# Reading a minibinder interface on a bacterial Amphi-Trp protein

The target was a bacterial Amphi-Trp domain-containing protein, possibly just one domain of it, and the starting design was a helical minibinder of 84 residues.

Target sequence: MDREIVKRIVDEAREDESNLVVWDKRDTFTVEPKAEVSVEDEYLRVKMEDGKATVYVEYDAIYKLVVEKDRSSRPGTRAGFGATRG

Starting design: SEEEEEDRIIDALVAVVMRLVEAGEDEAALALLRSIAKNAPEYGYDVARDTHEKLQSGKYRRKYAGSPLKLAIAELRVEWAAQQ

Predicted starting complex, target first:
């Protein structure tokens, strides 16, 4: 995928406080609103919300991006990558 | 509270799906997800979302990275998000 297209979609998801679901050649994963994201020259760099994991994905490997708005009837948000409830 | 009760229900359903995933029962896990979305549609998206996020985290990340099961769960997550 082109870097400028990826940047535009990432910016949209961040402005809307939406989840961004990423499909690359090797995996699928979600970038949550609180996650730190950098659109670098050759790859997307994602620090998960708690900072315990950093994911790097090359733009050429990305074939699908979905901006996922939370329209659940429940107020509030689930925190963090792999967060527990309760 | 009602929110805490719903969270507990969702967490319990995710735990059951994850037991099937950990047992290697991929088709059963997917069938359970579909059954939840059919019989308790208020929870279907949330359970798929949280299951997908578990598979990208911690001890599951490397084992399930790129797996057909994780891809299928991600597709259900996105499909059901559009129906919210």
């Amino acid at each position: 995928m082109d870097r400028e297209i990826v940047k535009r979609i990432v910016d949209e998801a961040r402005e809307d406080e939406s989840n961004l679901v990423v499909w690359d050649k090797r995996d699928t994963f979600t970038v949550e609103p609180k996650a730190e994201v950098s659109v670098e020259d050759e790859y997307l760099r994602v620090k998960m919300e708690d900072g315990k994991a950093t994911v790097y994905v090359e733009y050429d490997a990305i074939y699908k991006l979905v901006v996922e708005k939370d329209r659940s009837s429940r107020p509030g948000t689930r925190a963090g990558f792999g967060a527990t409830r309760g | 509270s009602e929110e805490e009760e719903e969270d507990r229900i969702i967490d319990a359903l995710v735990a059951v799906v994850m037991r099937l995933v950990e047992a290697g029962e991929d088709e059963a896990a997917l069938a359970l997800l579909r059954s939840i979305a059919k019989n308790a549609p208020e929870y279907g998206y949330d359970v798929a979302r949280d299951t997908h996020e578990k598979l990208q985290s911690g001890k599951y990340r490397r084992k399930y990275a790129g797996s057909p099961l994780k891809l299928a769960i991600a597709e259900l997550r996105v499909e059901w998000a559009a129906q919210q």

The binder laid helices 3 and 5 against the target's strands, from Val21 to Glu32 and around Val66 and Glu68. Helix 1 reached a target loop carrying Arg74 and Arg78. All structures and binding effects here were computed, and only experiments could confirm them.

## Variant 1: p.Glu53Arg

Binder Glu53, on helix 3, sat close to the target's equally negative Glu32. Bearing p.Glu53Arg, the binder was predicted to bind more strongly. The arginine rested against Glu32 and formed a salt bridge with it, so repulsion had likely become attraction. This became the current lead.

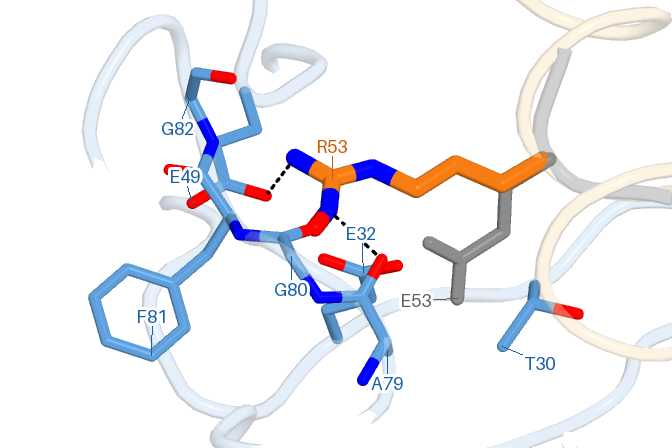
Close-up of p.Glu53Arg near target Thr30, Glu32 and Glu49, with the old side chain gray, the new one orange and target residues blue. Dashes in these pictures mark polar contacts in a single prediction; the text counts only contacts that most of the models share.

## Variant 2: p.Leu71Arg

Leu71, on binder helix 5, leaned on target Trp23. Were the binder to take on p.Leu71Arg, the expected result would be better binding. Arginine kept that contact, and its long, positively charged side chain may suit an exposed aromatic ring. Small contact changes elsewhere left the cause uncertain. The mutation was carried forward.

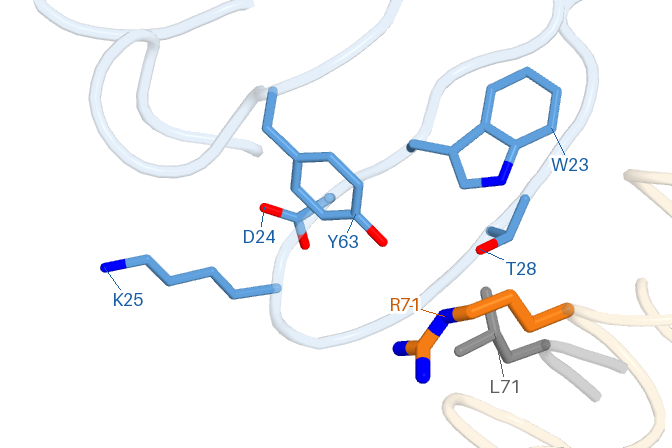
Position 71 before and after p.Leu71Arg, with target Trp23, Lys25 and Tyr63.

## Variant 3: p.Arg77Met

The binder's Arg77, also on helix 5, lay against target Thr30, hydrogen-bonded to it and made a salt bridge with Glu68. In the prediction, p.Arg77Met weakened binding sharply. Methionine touched Val21 instead, and a greasy contact was apparently poor payment for two polar links. The current lead stood.

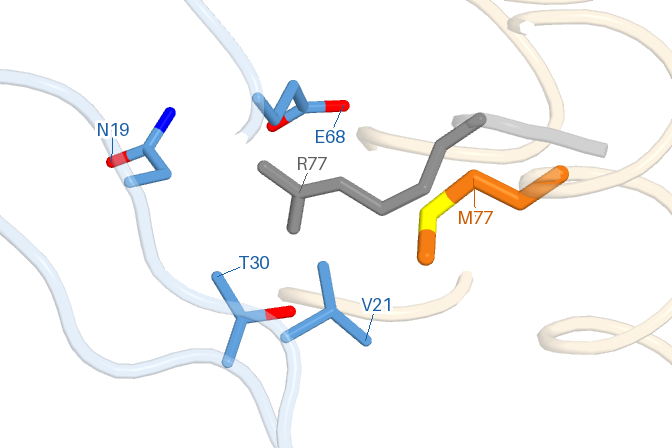
The p.Arg77Met site among target Asn19, Val21, Thr30 and Glu68.

## Variant 4: p.Tyr43Phe/p.Ala65Arg/p.Arg77Met

Binder Tyr43, on helix 3, had no lasting target contact, and Ala65, in a loop, only grazed target Arg26 and Asp27. Arg77 held Thr30 and Glu68. Probably, by the modelling, these mutations left the binder binding less tightly.

The pose shifted, with Arg65 against Asp27, Met77 against Val21 and Glu68, and Phe43 still out of contact. Losing Arg77's polar links was a plausible cause, although the drop was smaller than with p.Arg77Met alone. The set was discarded.

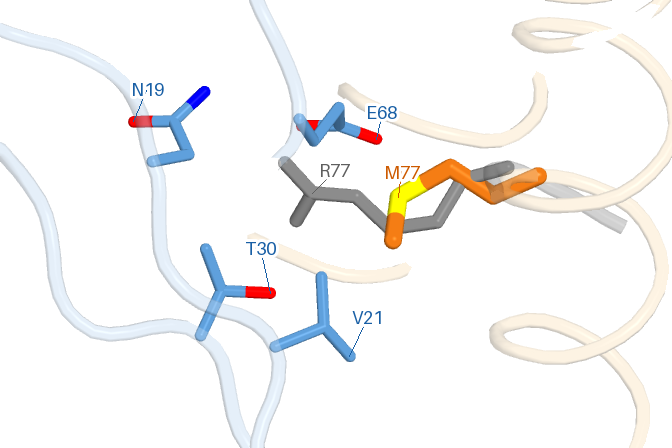
The p.Arg77Met mutation in this combination, with target Val21, Thr30 and Glu68.

## Variant 5: p.Ala65Arg

Here the binder's Ala65, at the fringe of target Arg26 and Asp27, changed by itself. Against the current lead, p.Ala65Arg came out far worse in predicted binding. The arginine reached Asp27 without forming a salt bridge, the pose moved, and binder Glu75 came off target Trp23. The rearrangement may have cost more than the new contact offered, and the lead was unchanged.

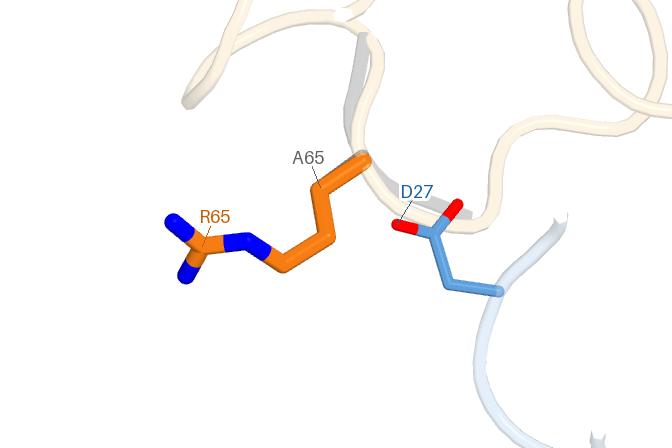
Close-up of p.Ala65Arg and target Asp27, with the old binder laid onto the new pose.

## Variant 6: p.Tyr43Phe/p.Ala65Arg/p.Ile73Val

Neither Tyr43 nor Ile73, on binder helix 5, touched the target consistently, while Ala65 skimmed Arg26 and Asp27. With all three substitutions, the binder was expected to bind more strongly.

Arg65 again met Asp27, this time without a shift in pose, and Phe43 and Val73 made no stable target contacts. Those two smaller side chains may have helped the binder accommodate the arginine, but the contacts did not explain the gain, and no single mutation could claim it. The trio became part of the current lead.

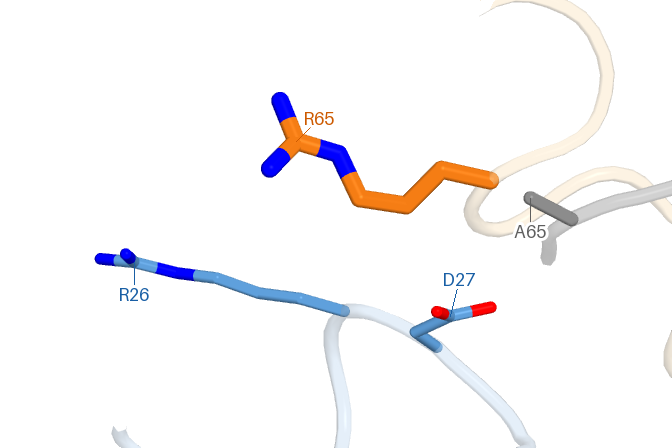
The p.Ala65Arg mutation beside target Arg26 and Asp27.

## Variant 7: p.Val78Thr

Binder Val78, on helix 5, nestled against a hydrophobic patch of target Val21, Trp23 and Val66. Introducing p.Val78Thr would, by computation, bring a loss of binding. Threonine retained only Val66, although binder Ala74 picked up Trp23. Threonine has nearly valine's shape, so its polar hydroxyl was the likely misfit. Valine stayed.

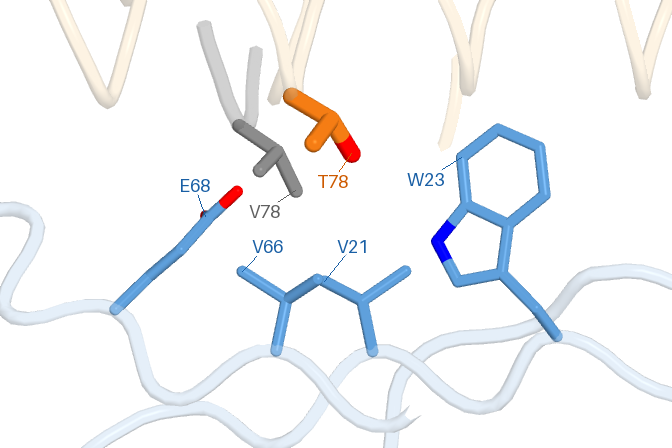
Close-up of p.Val78Thr against target Val21, Trp23 and Val66.

## Variant 8: p.Ile10Thr/p.Asp11Gln/p.Phe43Met

On binder helix 1, Ile10 brushed target Arg78 and Asp11 had no regular partner, and neither did Phe43 on helix 3. Together, p.Ile10Thr/p.Asp11Gln/p.Phe43Met weakened modelled binding. None of the replacements engaged the target, so the contacts offered little explanation, though the binder's own packing may have suffered. None was kept.

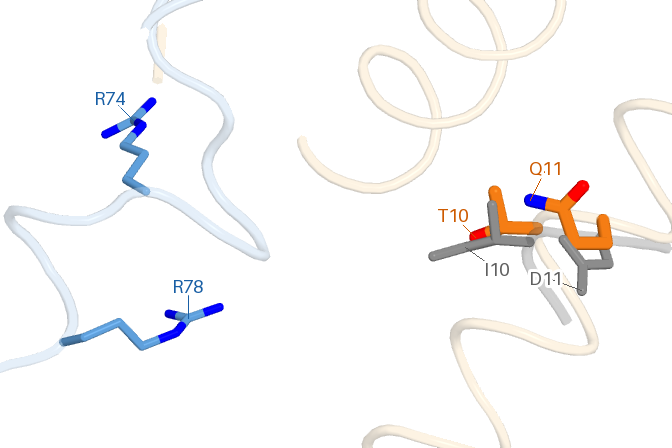
The p.Ile10Thr and p.Asp11Gln sites, with target Arg74 and Arg78.

## Variant 9: p.Arg77Met

This mutation returned on the updated lead, where binder Arg77 still linked target Thr30 and Glu68. The prediction was that p.Arg77Met left the binder holding on far less tightly. Methionine again found only Val21, and binder Arg65 now sat near the like charge of target Arg26. The repeat strengthened the case that the polar links mattered, and Arg77 remained.

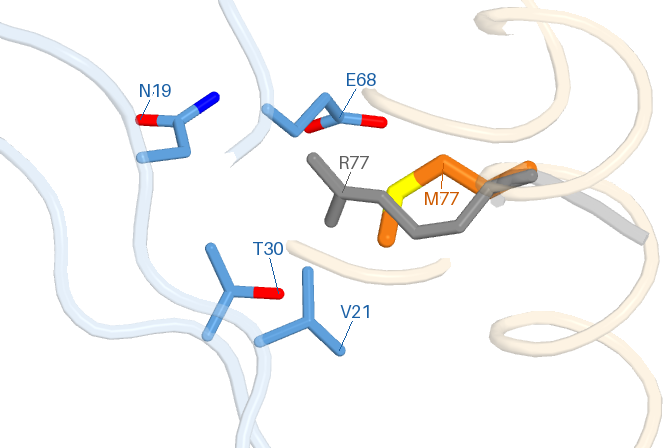
Close-up of p.Arg77Met on the updated lead, with target Val21, Thr30 and Glu68.

## Variant 10: p.Val16Ala/p.Glu75Arg/p.Val78Thr

Binder Val16, on helix 1, had no steady contact with the target. On helix 5, Glu75 touched target Trp23, and Val78 covered Val21, Trp23 and Val66. Compared with the current lead, this combination was computed to bind far worse.

Arg75 kept Trp23, Ala16 made no contact, and Thr78 again held only Val66. The drop exceeded that of p.Val78Thr alone, suggesting an added cost from one or both companions. All three were dropped.

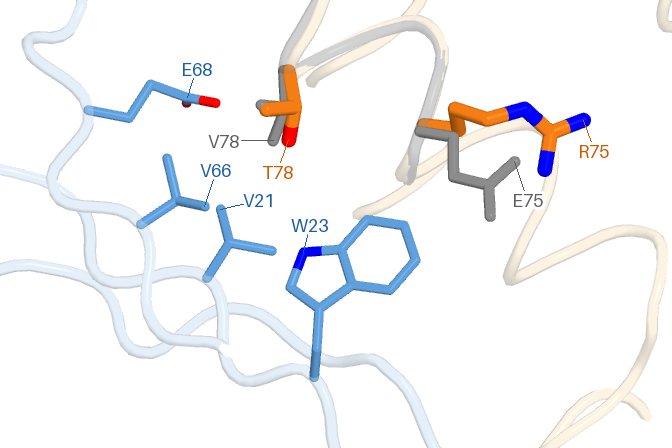
The p.Glu75Arg and p.Val78Thr mutations beside target Val21, Trp23 and Val66.

## Variant 11: p.Tyr45Arg

Tyr45, on binder helix 3, hydrogen-bonded to target Glu68 and lay against both Glu68 and Asp70. Carrying p.Tyr45Arg, the binder was predicted to bind much less strongly. Arg45 formed a salt bridge with Asp70 but let go of Glu68, while binder Arg49 lost its own bridge to Asp70. The new charge seemed merely to displace an existing partner, so tyrosine was retained.

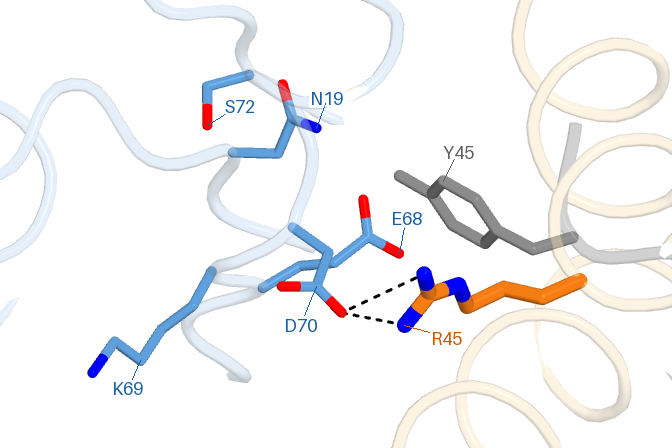
Close-up of p.Tyr45Arg with target Glu68, Lys69 and Asp70.

## Variant 12: p.Tyr45Phe/p.Arg49Lys/p.Arg61Phe

Binder Tyr45 held target Glu68 and Asp70, and Arg49, a turn further along, formed a salt bridge with Asp70. Arg61, on helix 4, paired with target Glu49 and touched Ala53. Were the binder to adopt all three mutations, the modelled result would be a large loss of binding.

In a shifted pose, Phe45 touched Glu68 without a hydrogen bond, Lys49 made only glancing contacts, and Phe61 lay against Met48, Glu49 and Ala53. Giving up three polar links probably outweighed the added packing, though their shares could not be separated. The lead stood.

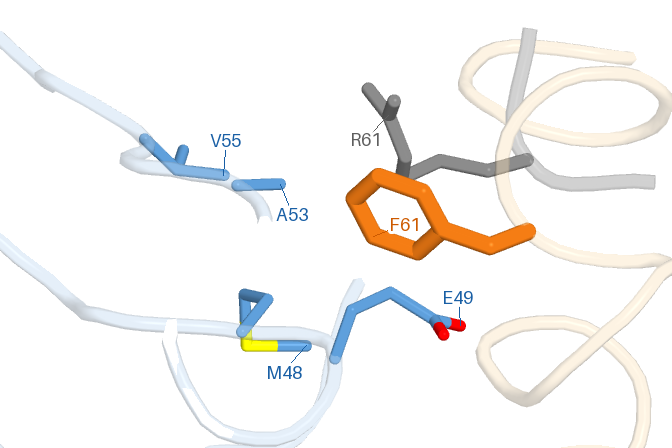
The p.Arg61Phe mutation among target Met48, Glu49, Ala53 and Val55.

## Variant 13: p.Tyr45Lys

Binder Tyr45, the partner of target Glu68 and Asp70, was next changed alone to lysine. By computation, p.Tyr45Lys greatly weakened binding. Lysine hardly reached Glu68, and binder Ala81 lost touch with that residue too. Every replacement at position 45 had lost the hydrogen bond, suggesting that a hydroxyl placed by a rigid ring mattered more than positive charge. Tyr45 stayed.

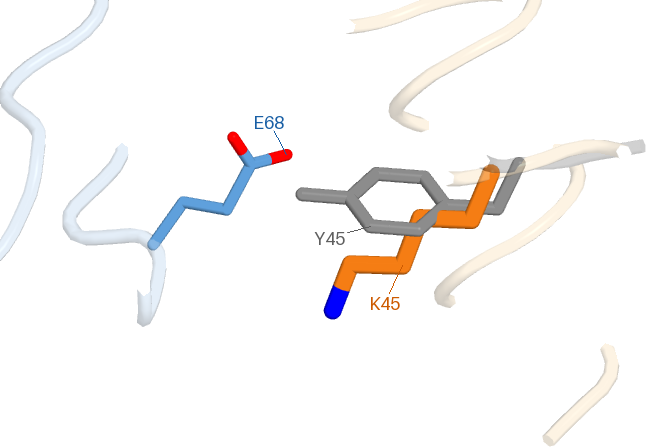
Close-up of p.Tyr45Lys and target Glu68, with the old binder laid onto the new pose.

## Variant 14: p.His52Lys

His52, on binder helix 3, hydrogen-bonded to the backbone of target Thr28 and to Thr30, and rested on Phe29. Going by the prediction, p.His52Lys probably left the binder binding far less tightly. No reliable pose emerged, so new contacts could not be read. A flexible lysine presumably could not mimic a compact ring with two hydrogen-bonding nitrogens, and it was not adopted.

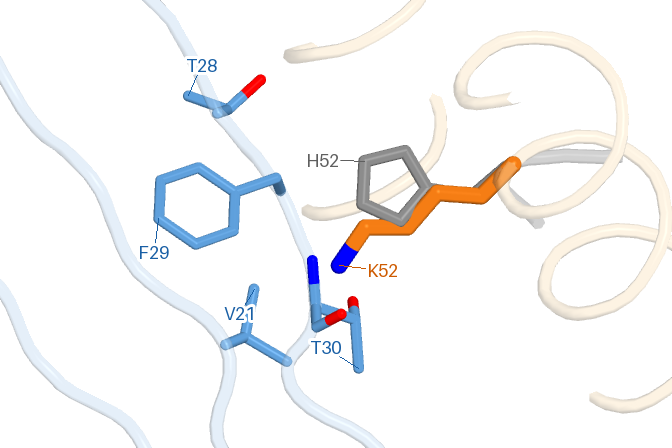
The p.His52Lys variant laid onto the earlier pose, with target Thr28, Phe29 and Thr30.

## Variant 15: p.Arg49Val/p.Arg61Glu/p.Lys70Ala

Binder Arg49, Arg61 and Lys70 formed salt bridges with target Asp70, Glu49 and Asp27, respectively. Set against the current lead, the triple mutant fared far worse in predicted binding, and its placement on the target was uncertain. Removing three positive charges, and putting a negative one where Glu49's partner had been, likely spoiled the charge match. The lead kept all three residues.

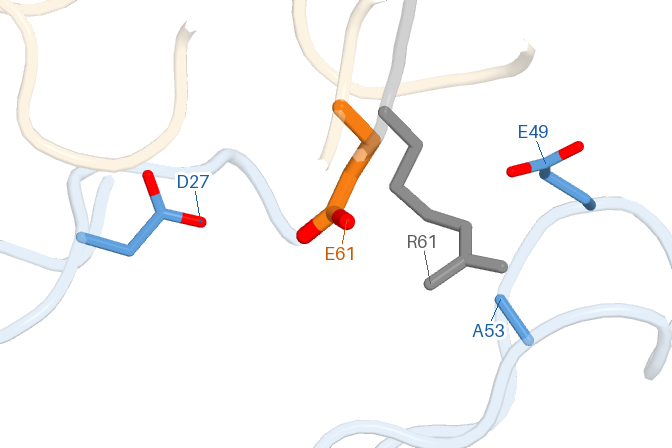
The p.Arg61Glu site with target Asp27, Glu49 and Ala53, the variant laid onto the earlier pose.

## Variant 16: p.Asp7Glu

Asp7, on binder helix 1, touched target Arg74 and made a salt bridge with Arg78. Bearing p.Asp7Glu, the binder was expected to bind with about the same strength. Glutamate held neither contact steadily, while binder Arg49 gained a hydrogen bond to target Ser72. This loop contact may have contributed little, or the new bond may have compensated. Asp7 was kept.

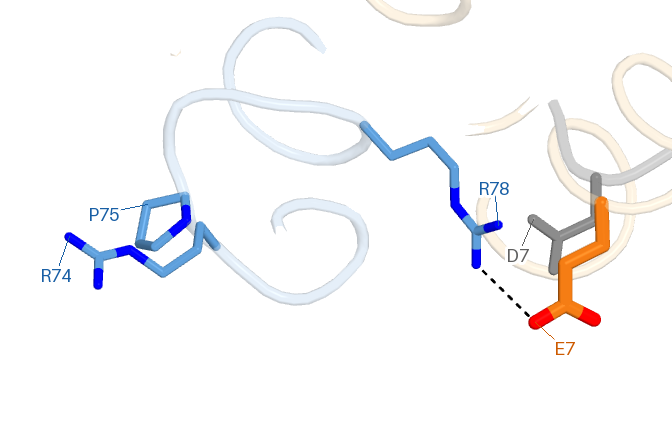
Close-up of p.Asp7Glu beside target Arg74, Pro75 and Arg78.

## Variant 17: p.Arg77His

Binder Arg77, spanning target Thr30 and Glu68, was exchanged for histidine. With p.Arg77His, the predicted result would be a steep loss of binding. The model gave no trustworthy pose. Histidine is shorter and mostly neutral, so it probably could not serve both partners, and the lead was unchanged.

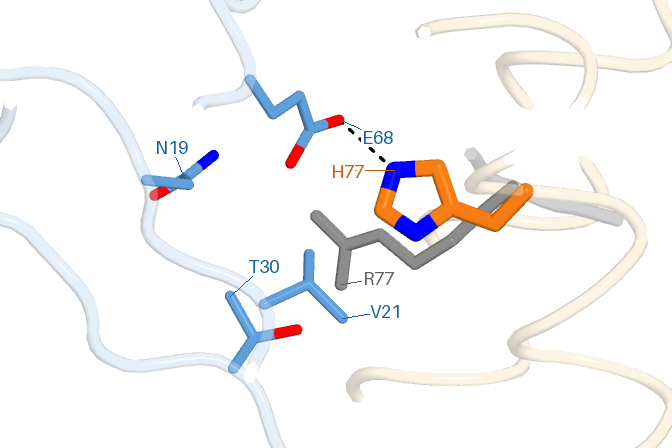
The p.Arg77His site among target Asn19, Val21, Thr30 and Glu68.

## What this target wants

The best design was variant 6, carrying p.Tyr43Phe/p.Glu53Arg/p.Ala65Arg/p.Leu71Arg/p.Ile73Val. Its predicted binding was far better than the starting design's, with a confidently modelled interface in which binder Arg71 hydrogen-bonded to target Tyr63.

Final design: SEEEEEDRIIDALVAVVMRLVEAGEDEAALALLRSIAKNAPEFGYDVARDTHRKLQSGKYRRKYRGSPLKRAVAELRVEWAAQQ

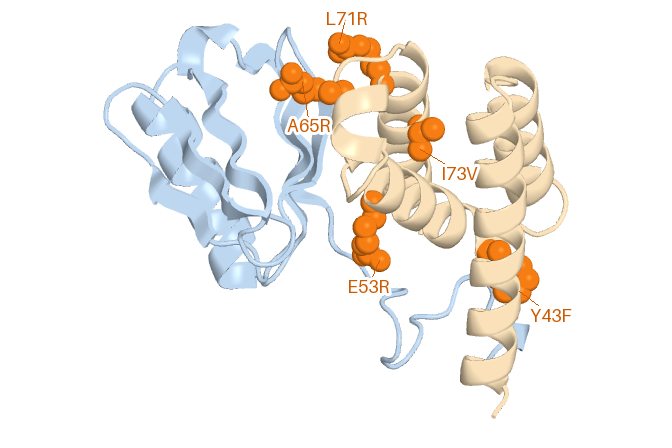
The final complex, with the target pale blue, the binder pale orange and side chains that differ from the start as orange spheres.

The predictions favored precise polar contacts along the target's strands: binder Tyr45 to Glu68, His52 to Thr28 and Thr30, and Arg77 to Thr30 and Glu68. Next to these, they favored nonpolar valine at binder position 78, against target Val21, Trp23 and Val66.

They also favored arginine at binder position 53, opposite target Glu32, and at 71, near Trp23 and Tyr63. Binder Arg49, Arg61 and Lys70 looked worth keeping for target Asp70, Glu49 and Asp27, though they were only changed in groups. Arg65 was favored only alongside Phe43 and Val73.

The predictions argued against an acid facing Glu32, a hydroxyl on the hydrophobic patch, and trading salt bridges for greasy contacts. They also discouraged adding positive charge at the expense of a well-placed hydrogen bond, even beside the target's acidic residues.